User: The target is the putative uridine kinase C227.14 from Schizosaccharomyces pombe: MALQVDAPDVSSYDELYNRAVELLKHQQRVLIGLAGGPGSGKSTLCAILAKAWNERFGSEIVKIIPMDGFHYSLEELDRFDNPEKARALRGAEWTFDADLFYSLVRLMKKITDRELYAPSFDHAIGDPVVDDICVEPKNRILIFEGNYLLLNKPPWSDACKLYDIKAYLPVEHSVARARVAHRHLVSGLCATEEEAIERTDRNDMINLTFVEKNMVTPDIVLQQLRLKTVKTSSL

The starting binder is a nanobody: QWQLVESGGGLVQAGGSLRLSCTASGFTFSRYYMGWYRQTAGNEREWVAFITWGGKTIYADSVKGRFTISRDNAKNTVYLQMNSLKPEDTAVYYCAAVPYEGDYDYWGQGTPVTVSS

Folding the sequences together gives this model.
Amino acid sequence: MALQVDAPDVSSYDELYNRAVELLKHQQRVLIGLAGGPGSGKSTLCAILAKAWNERFGSEIVKIIPMDGFHYSLEELDRFDNPEKARALRGAEWTFDADLFYSLVRLMKKITDRELYAPSFDHAIGDPVVDDICVEPKNRILIFEGNYLLLNKPPWSDACKLYDIKAYLPVEHSVARARVAHRHLVSGLCATEEEAIERTDRNDMINLTFVEKNMVTPDIVLQQLRLKTVKTSSL
Amino acid sequence: QWQLVESGGGLVQAGGSLRLSCTASGFTFSRYYMGWYRQTAGNEREWVAFITWGGKTIYADSVKGRFTISRDNAKNTVYLQMNSLKPEDTAVYYCAAVPYEGDYDYWGQGTPVTVSS
């Protein structure tokens, strides 16, 4: 699905850029924590920003590090006290390896003069891929993006102390619900629209509410992209 | 309490080999980059090598091709195989759990290596 962006008010994106560039005058690396709940469109926004900023600089100054790579693996979830619950509720805060994420944020903040690696998530396999993202010294702006980056709960909240800029992308609940349910259906996670809506309500919408009620104050609240979503009626 | 114990150092002729070991306790070893550093008197500690959570290895240019870092997560141990040693490799060698390198409380005593010409 290709997303089209209407020419929205982009002042919040320009503010984020300008703050990051100003910090680069005084430090080698700038860390941006960009949070948004399920269905917020944060991954799409990050990709758009990274492309635009890298083009402005003429180099790959921006690297995106998605929180998805920090999912506990399916094998790790199977070792939980209640593995069936852990798999069913995958995407909840406690199904991510927050300690490993915090360790990575500390690493990337401290060490800027050599290549380092972060895990990614392979949606076809449904599991993390260790050491898949290479971060190089030229990547002077790191955008961490995910649901829980601004969560006011250790160790997520400890990572917040390390971001130079905390950004949040809000989403209206009806929009998030529709986007997530559609994604569940087209990905094959759910076989019917009714099943997709039910799963969205009992898992993803709970996670969205949890984020909204438990986050630290962001430095910048980002404008939603006005996306003309082309919905496919392939049900 | 975090503890890092280096061993395996000694006196060796130029061109020789040594294998250093570092055993860790008090933290979840498998969740950290592990690294080796070295220090000569009056100088700052110099980074030598890293090994990632997934076993990728990264080396300083001065040791590339001669040194090999490895880890055994079951034994909470990181190793440095040092081949083709040069007098310039003479130093006290330290391991570290990254990102805590440079934090004085997380360094061990080190293991001295002397390479004679």
């Amino acid at each position: 699905m290709a997303l089209q962006v209407d020419a929205p008010d982009v002042s919040s994106y320009d503010e984020l850029y300008n703050r990051a560039v100003e910090l680069l005058k005084h430090q080698q690396r700038v860390l941006i924590g960009l949070a948004g709940g399920p269905g917020s469109g944060k991954s799409t926004l990050c990709a758009i920003l990274a492309k635009a900023w890298n083009e402005r600089f003429g180099s790959e100054i921006v690297k995106i590090i998605p929180m998805d790579g920090f999912h506990y693996s399916l094998e790790e979830l199977d070792r939980f006290d209640n593995p069936e619950k852990a798999r069913a509720l995958r995407g909840a805060e406690w199904t991510f390896d927050a300690d490993l994420f915090y360790s990575l944020v500390r690493l990337m903040k401290k060490i800027t003069d050599r290549e380092l690696y972060a895990p990614s998530f392979d949606h076809a396999i449904g599991d993390p891929v260790v050491d898949d993202i290479c971060v190089e010294p030229k990547n002077r702006i790191l955008i961490f993006e995910g649901n829980y980056l601004l969560l006011n709960k250790p160790p997520w909240s400890d990572a917040c102390k390390l971001y130079d800029i905390k950004a949040y992308l809000p989403v209206e609940h009806s929009v998030a619900r529709a986007r997530v349910a559609h994604r569940h259906l087209v990905s094959g996670l759910c076989a019917t629209e009714e099943e997709a809506i039910e799963r969205t309500d009992r898992n993803d919408m709970i996670n969205l509410t949890f984020v909204e009620k438990n986050m630290v104050t962001p430095d910048i609240v980002l404008q939603q992209l006005r996306l003309k979503t082309v919905k496919t009626s392939s049900l | 309490q975090w503890q890092l114990v280096e061993s395996g150092g000694g006196l060796v002729q130029a061109g020789g080999s040594l294998r250093l070991s570092c055993t860790a306790s008090g933290f979840t070893f498998s969740r950290y980059y592990m690294g080796w550093y070295r220090q000569t008197a009056g100088n700052e500690r110099e980074w030598v090598a890293f090994i990632t959570w997934g076993g990728k290895t990264i080396y300083a240019d001065s040791v590339k091709g001669r040194f090999t870092i490895s880890r055994d997560n079951a034994k909470n141990t990181v190793y440095l195989q040092m081949n083709s040693l040069k007098p310039e490799d003479t130093a006290v060698y330290y391991c570290a759990a990254v990102p805590y390198e440079g934090d004085y409380d997380y360094w061990g005593q080190g293991t001295p290596v002397t390479v004679s010409s």

Where does it sit?

Model: Across a patch of helix, strand and loop. Binder Tyr33, Phe50 and Trp53 cover the target's hydrophobic Leu100, Leu104, Leu107, Ile111 and Leu116. Charged target residues surround them, including Asp97, Arg106, Lys110, Arg114 and Asp131. Numbering is sequential along each chain, with no antibody scheme. The structures and binding effects, however believable, are computed rather than measured.

User: With that design as the reference, what does Ile58Thr + Glu101Pro do?

Model: Predicted affinity falls. In CDR2, Ile58 rests against target Glu115 and Tyr117, whereas the smaller threonine only grazes Arg114 and Glu115. In CDR3, position 101 loses its backbone hydrogen bond to target Lys110, although binder Tyr100 gains one to Arg106. Either swap could be responsible.

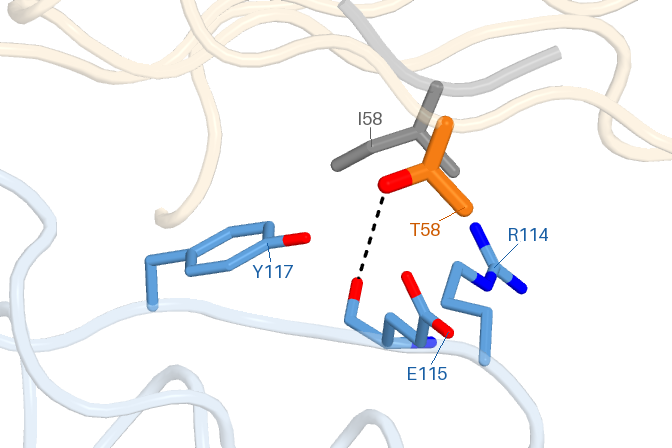
Ile58Thr, with the old side chain gray, the new one orange, and target Arg114, Glu115 and Tyr117 blue. Dashes in these pictures mark polar contacts in a single prediction; the description keeps to bonds found in a majority of the models.

User: And Ile58Thr + Asp103Glu?

Model: This mutant underperforms in silico. Thr58 leans on target Arg114 instead of Glu115 and Tyr117, while neither acid at binder position 103 makes a lasting contact. The lost packing is the likelier cause.

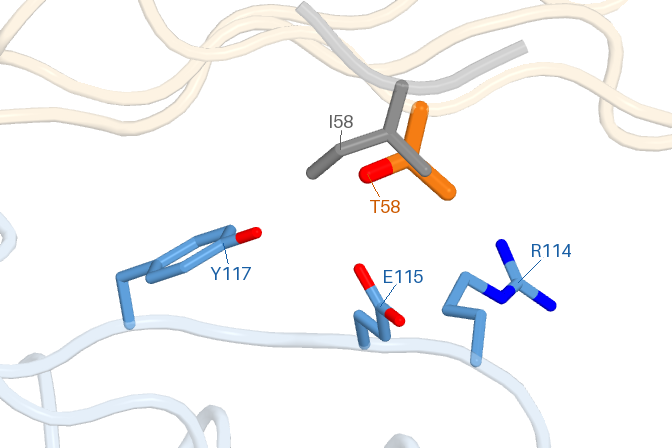
Ile58Thr beside target Arg114, Glu115 and Tyr117.

User: What about Val98Ile alone?

Model: It is probably inferior by the score. Val98 in CDR3 sits against target Leu107, which isoleucine only brushes, suggesting that the extra carbon fits less neatly.

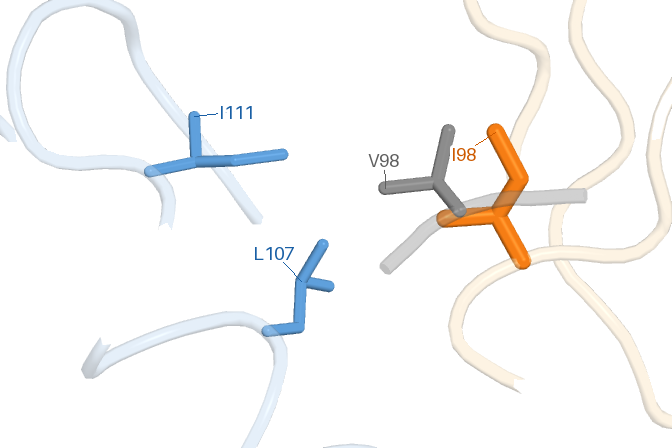
Val98Ile near target Leu107 and Ile111.

User: How does Ser30Arg + Ile58Thr fare?

Model: It comes out behind in the prediction. Arg30 in CDR1 forms a salt bridge with target Glu76 where serine had no stable partner, but Thr58 again gives up target Glu115 and Tyr117. Threonine is now a recurring suspect, though these mutants do not isolate it.

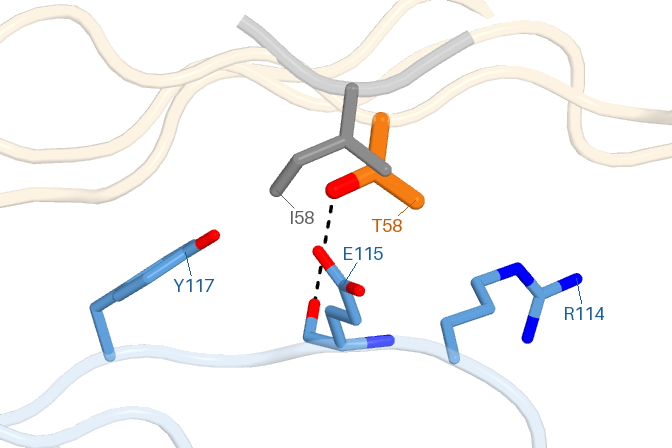
Ile58Thr with target Arg114, Glu115 and Tyr117.

User: What happens with Ala97Lys + Val98Ile + Glu101Pro?

Model: It is expected to be a far weaker binder. The nanobody cannot be placed reliably, so contacts cannot explain the drop. Ala97 has no regular target contact, and a long, charged lysine there might disturb the base of CDR3.

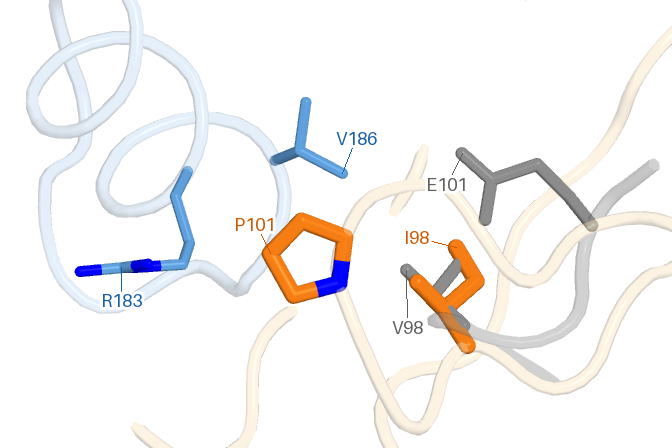
Glu101Pro and Val98Ile, with the old binder laid onto the new pose, near target Arg183 and Val186.

User: And Val98Ile + Tyr100Glu + Glu101Pro + Gly102Thr + Asp103Gly?

Model: This mutant outperforms in silico and becomes the reference. Tyr100 packs against and hydrogen-bonds to target Arg106; its replacement, Glu100, holds Arg106 through a backbone hydrogen bond and forms a salt bridge with target Lys110. Binder positions 101 and 102 let go of Lys110, and Ile98 and Gly103 touch the target only lightly. An acid plausibly suits this basic pair, but the credit belongs to all five swaps together.

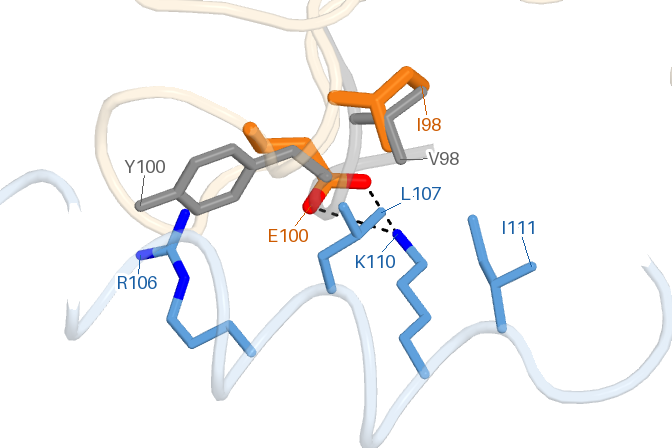
Tyr100Glu and Val98Ile among target Arg106, Leu107, Lys110 and Ile111.

User: From there, what does Thr28Glu + Thr102Gly + Gly103Asp do?

Model: Predicted affinity is essentially unchanged, so the reference stays. Neither residue at 28 engages the target. A faint contact with target Arg106 passes from binder position 103 to 102, and binder Pro99 trades target Ser103 for Leu107.

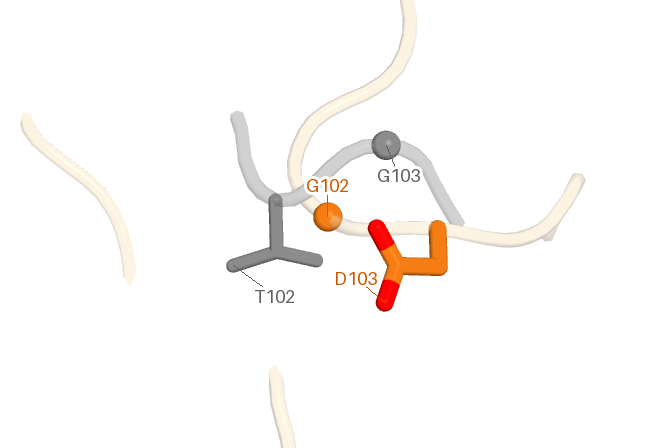
Thr102Gly and Gly103Asp, with no target residue close enough to draw.

User: What about Phe50Trp + Thr102Gly + Gly103Asp?

Model: It is inferior by the score. Trp50 meets the same target residues as phenylalanine: Ile111, Arg114 and Leu116. Binder Arg31, Pro99 and Gly102 even gain contacts, so the contacts leave the loss unexplained. Since the other two swaps appear in the preceding neutral mutant, the bulkier ring is the likelier problem.

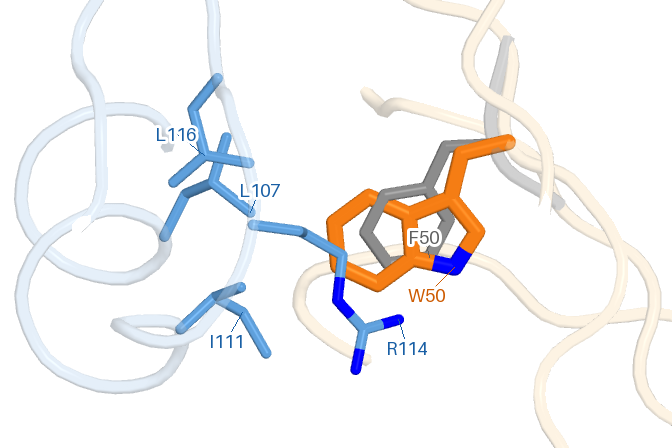
Phe50Trp amid target Leu107, Ile111, Arg114 and Leu116.

User: How about Ser30Arg + Trp53Phe + Ile58Gln + Thr102Gly + Tyr106His?

Model: Predicted affinity rises, and all five swaps enter the reference. Arg30 makes new salt bridges to target Glu76 and Asp97, while its neighbour Arg31 adds one to Asp99 and a backbone hydrogen bond to Ser103. Phe53 keeps target Leu100 and Leu104 but loses Phe70. Gln58 gives up target Tyr117, yet stays against Glu115 and hydrogen-bonds to its backbone, which threonine does not do. Gly102 skims target Arg106, and binder position 106 remains unengaged. Charge pairing and glutamine's reach may both help, though neither is isolated.

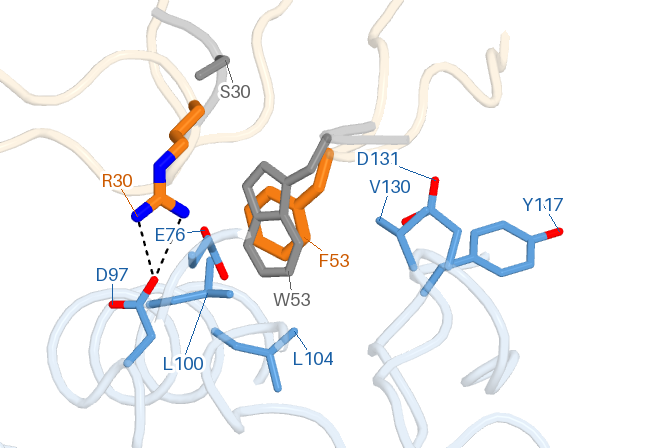
Trp53Phe and Ser30Arg with target residues including Glu76, Asp97, Leu100 and Leu104.

User: What does His106Ser do on its own?

Model: It comes out about level in the prediction and is not kept. Neither side chain has a steady partner on the target. Binder Arg30 loses its bridge to target Glu76, hinting that this particular pairing is dispensable.

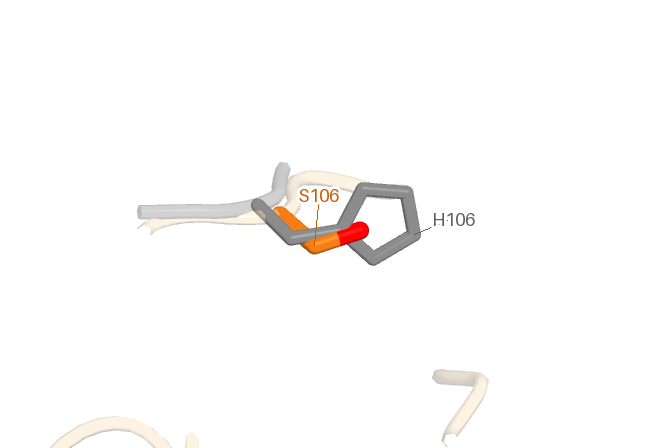
His106Ser, with no target residue within drawing range.

User: And Trp47Leu + Thr77Ser?

Model: This mutant is expected to be a stronger binder and takes over as the reference. Both positions lie in the framework. Trp47 presses against target Arg114, which leucine hardly reaches, and position 77 makes no sustained contact either way. No new contact explains the gain; less bulk at 47 may let the nanobody settle better.

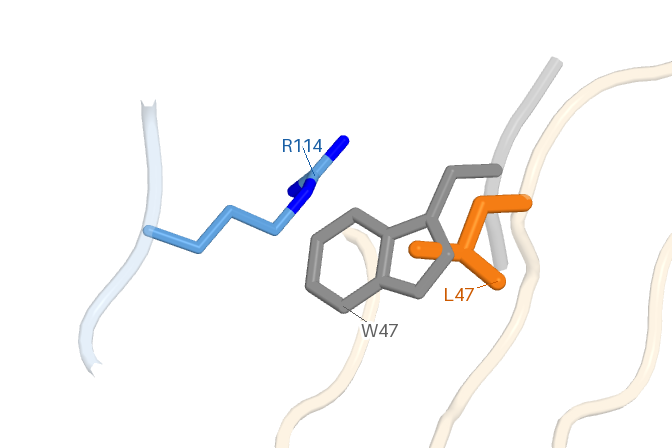
Trp47Leu next to target Arg114.

User: What is the effect of Thr52Arg?

Model: Predicted affinity falls sharply. Thr52 in CDR2 hydrogen-bonds to target Asp131, and with arginine no dependable binding arrangement emerges. Although arginine could pair with an acid in principle, it is probably too long for this spot.

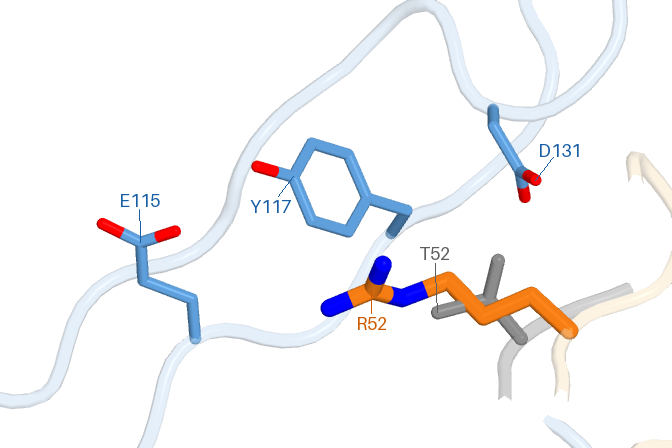
Thr52Arg with target Glu115, Tyr117 and Asp131.

User: How does Leu47Trp + Ser77Thr + Gly103Asp compare?

Model: It underperforms the reference in silico. Trp47 regains its packing against target Arg114, position 77 stays unengaged, and Asp103 loses glycine's light touch on target Arg106. This agrees with a preference for the Leu47 and Ser77 pair, although the third swap may contribute.

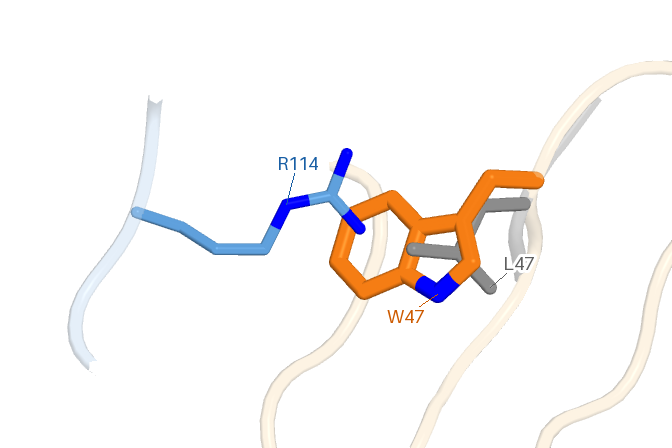
Leu47Trp next to target Arg114.

User: And Lys56Tyr + Gly102Asp?

Model: It comes out slightly behind in the prediction. Tyr56 lies against target Tyr117 and Asp131 just as lysine does, and position 102 still only grazes target Arg106. The contacts offer no explanation, though losing a positive charge near Asp131 could cost a little.

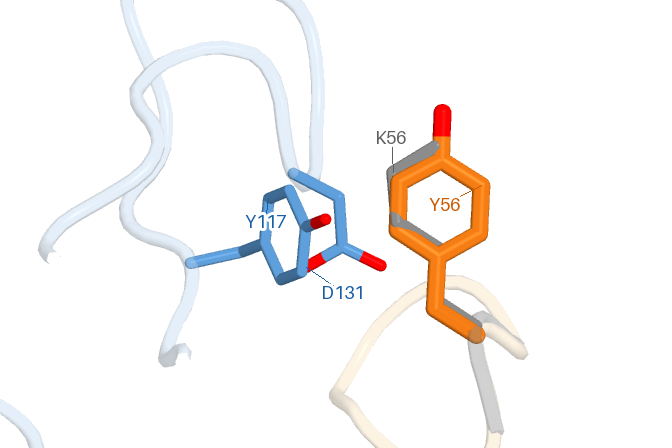
Lys56Tyr beside target Tyr117 and Asp131.

User: Which design is best overall?

Model: The reference set by Trp47Leu + Thr77Ser, which is far superior to the start by the score. In full, it carries Ser30Arg + Trp47Leu + Trp53Phe + Ile58Gln + Thr77Ser + Val98Ile + Tyr100Glu + Glu101Pro + Asp103Gly + Tyr106His, and its interface is confidently predicted.

Its sequence is: QWQLVESGGGLVQAGGSLRLSCTASGFTFRRYYMGWYRQTAGNERELVAFITFGGKTQYADSVKGRFTISRDNAKNSVYLQMNSLKPEDTAVYYCAAIPEPGGYDHWGQGTPVTVSS

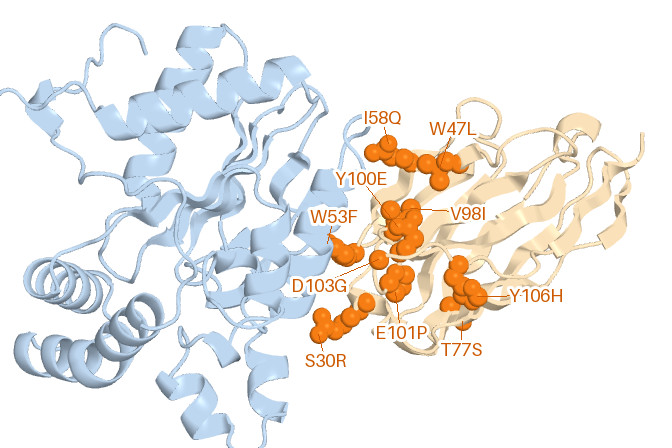
The whole final complex, target pale blue and binder pale orange, with side chains that differ from the start as orange spheres.

User: What does this target want from a binder?

Model: The predictions favor an aromatic centre flanked by complementary charges. Binder Tyr33, Phe50 and Phe53 cover the target's leucines. Arginines at 30 and 31 face target Glu76, Asp97 and Asp99, while Pro99 and an acidic Glu100 meet the target helix bearing Arg106, Leu107 and Lys110. Near target Asp131, they favor a small hydrogen-bonding Thr52, supported by the Gly54 backbone and, tentatively, a positive Lys56. Position 58 appears to need enough reach to engage target Glu115, as isoleucine and glutamine do, and Leu47 with Ser77 is preferred in the framework.

The clearest thing to avoid is arginine at 52. Threonine at 58, tryptophan at 50 and lysine at 97 also look unfavorable in the predictions, though each appears only alongside other swaps.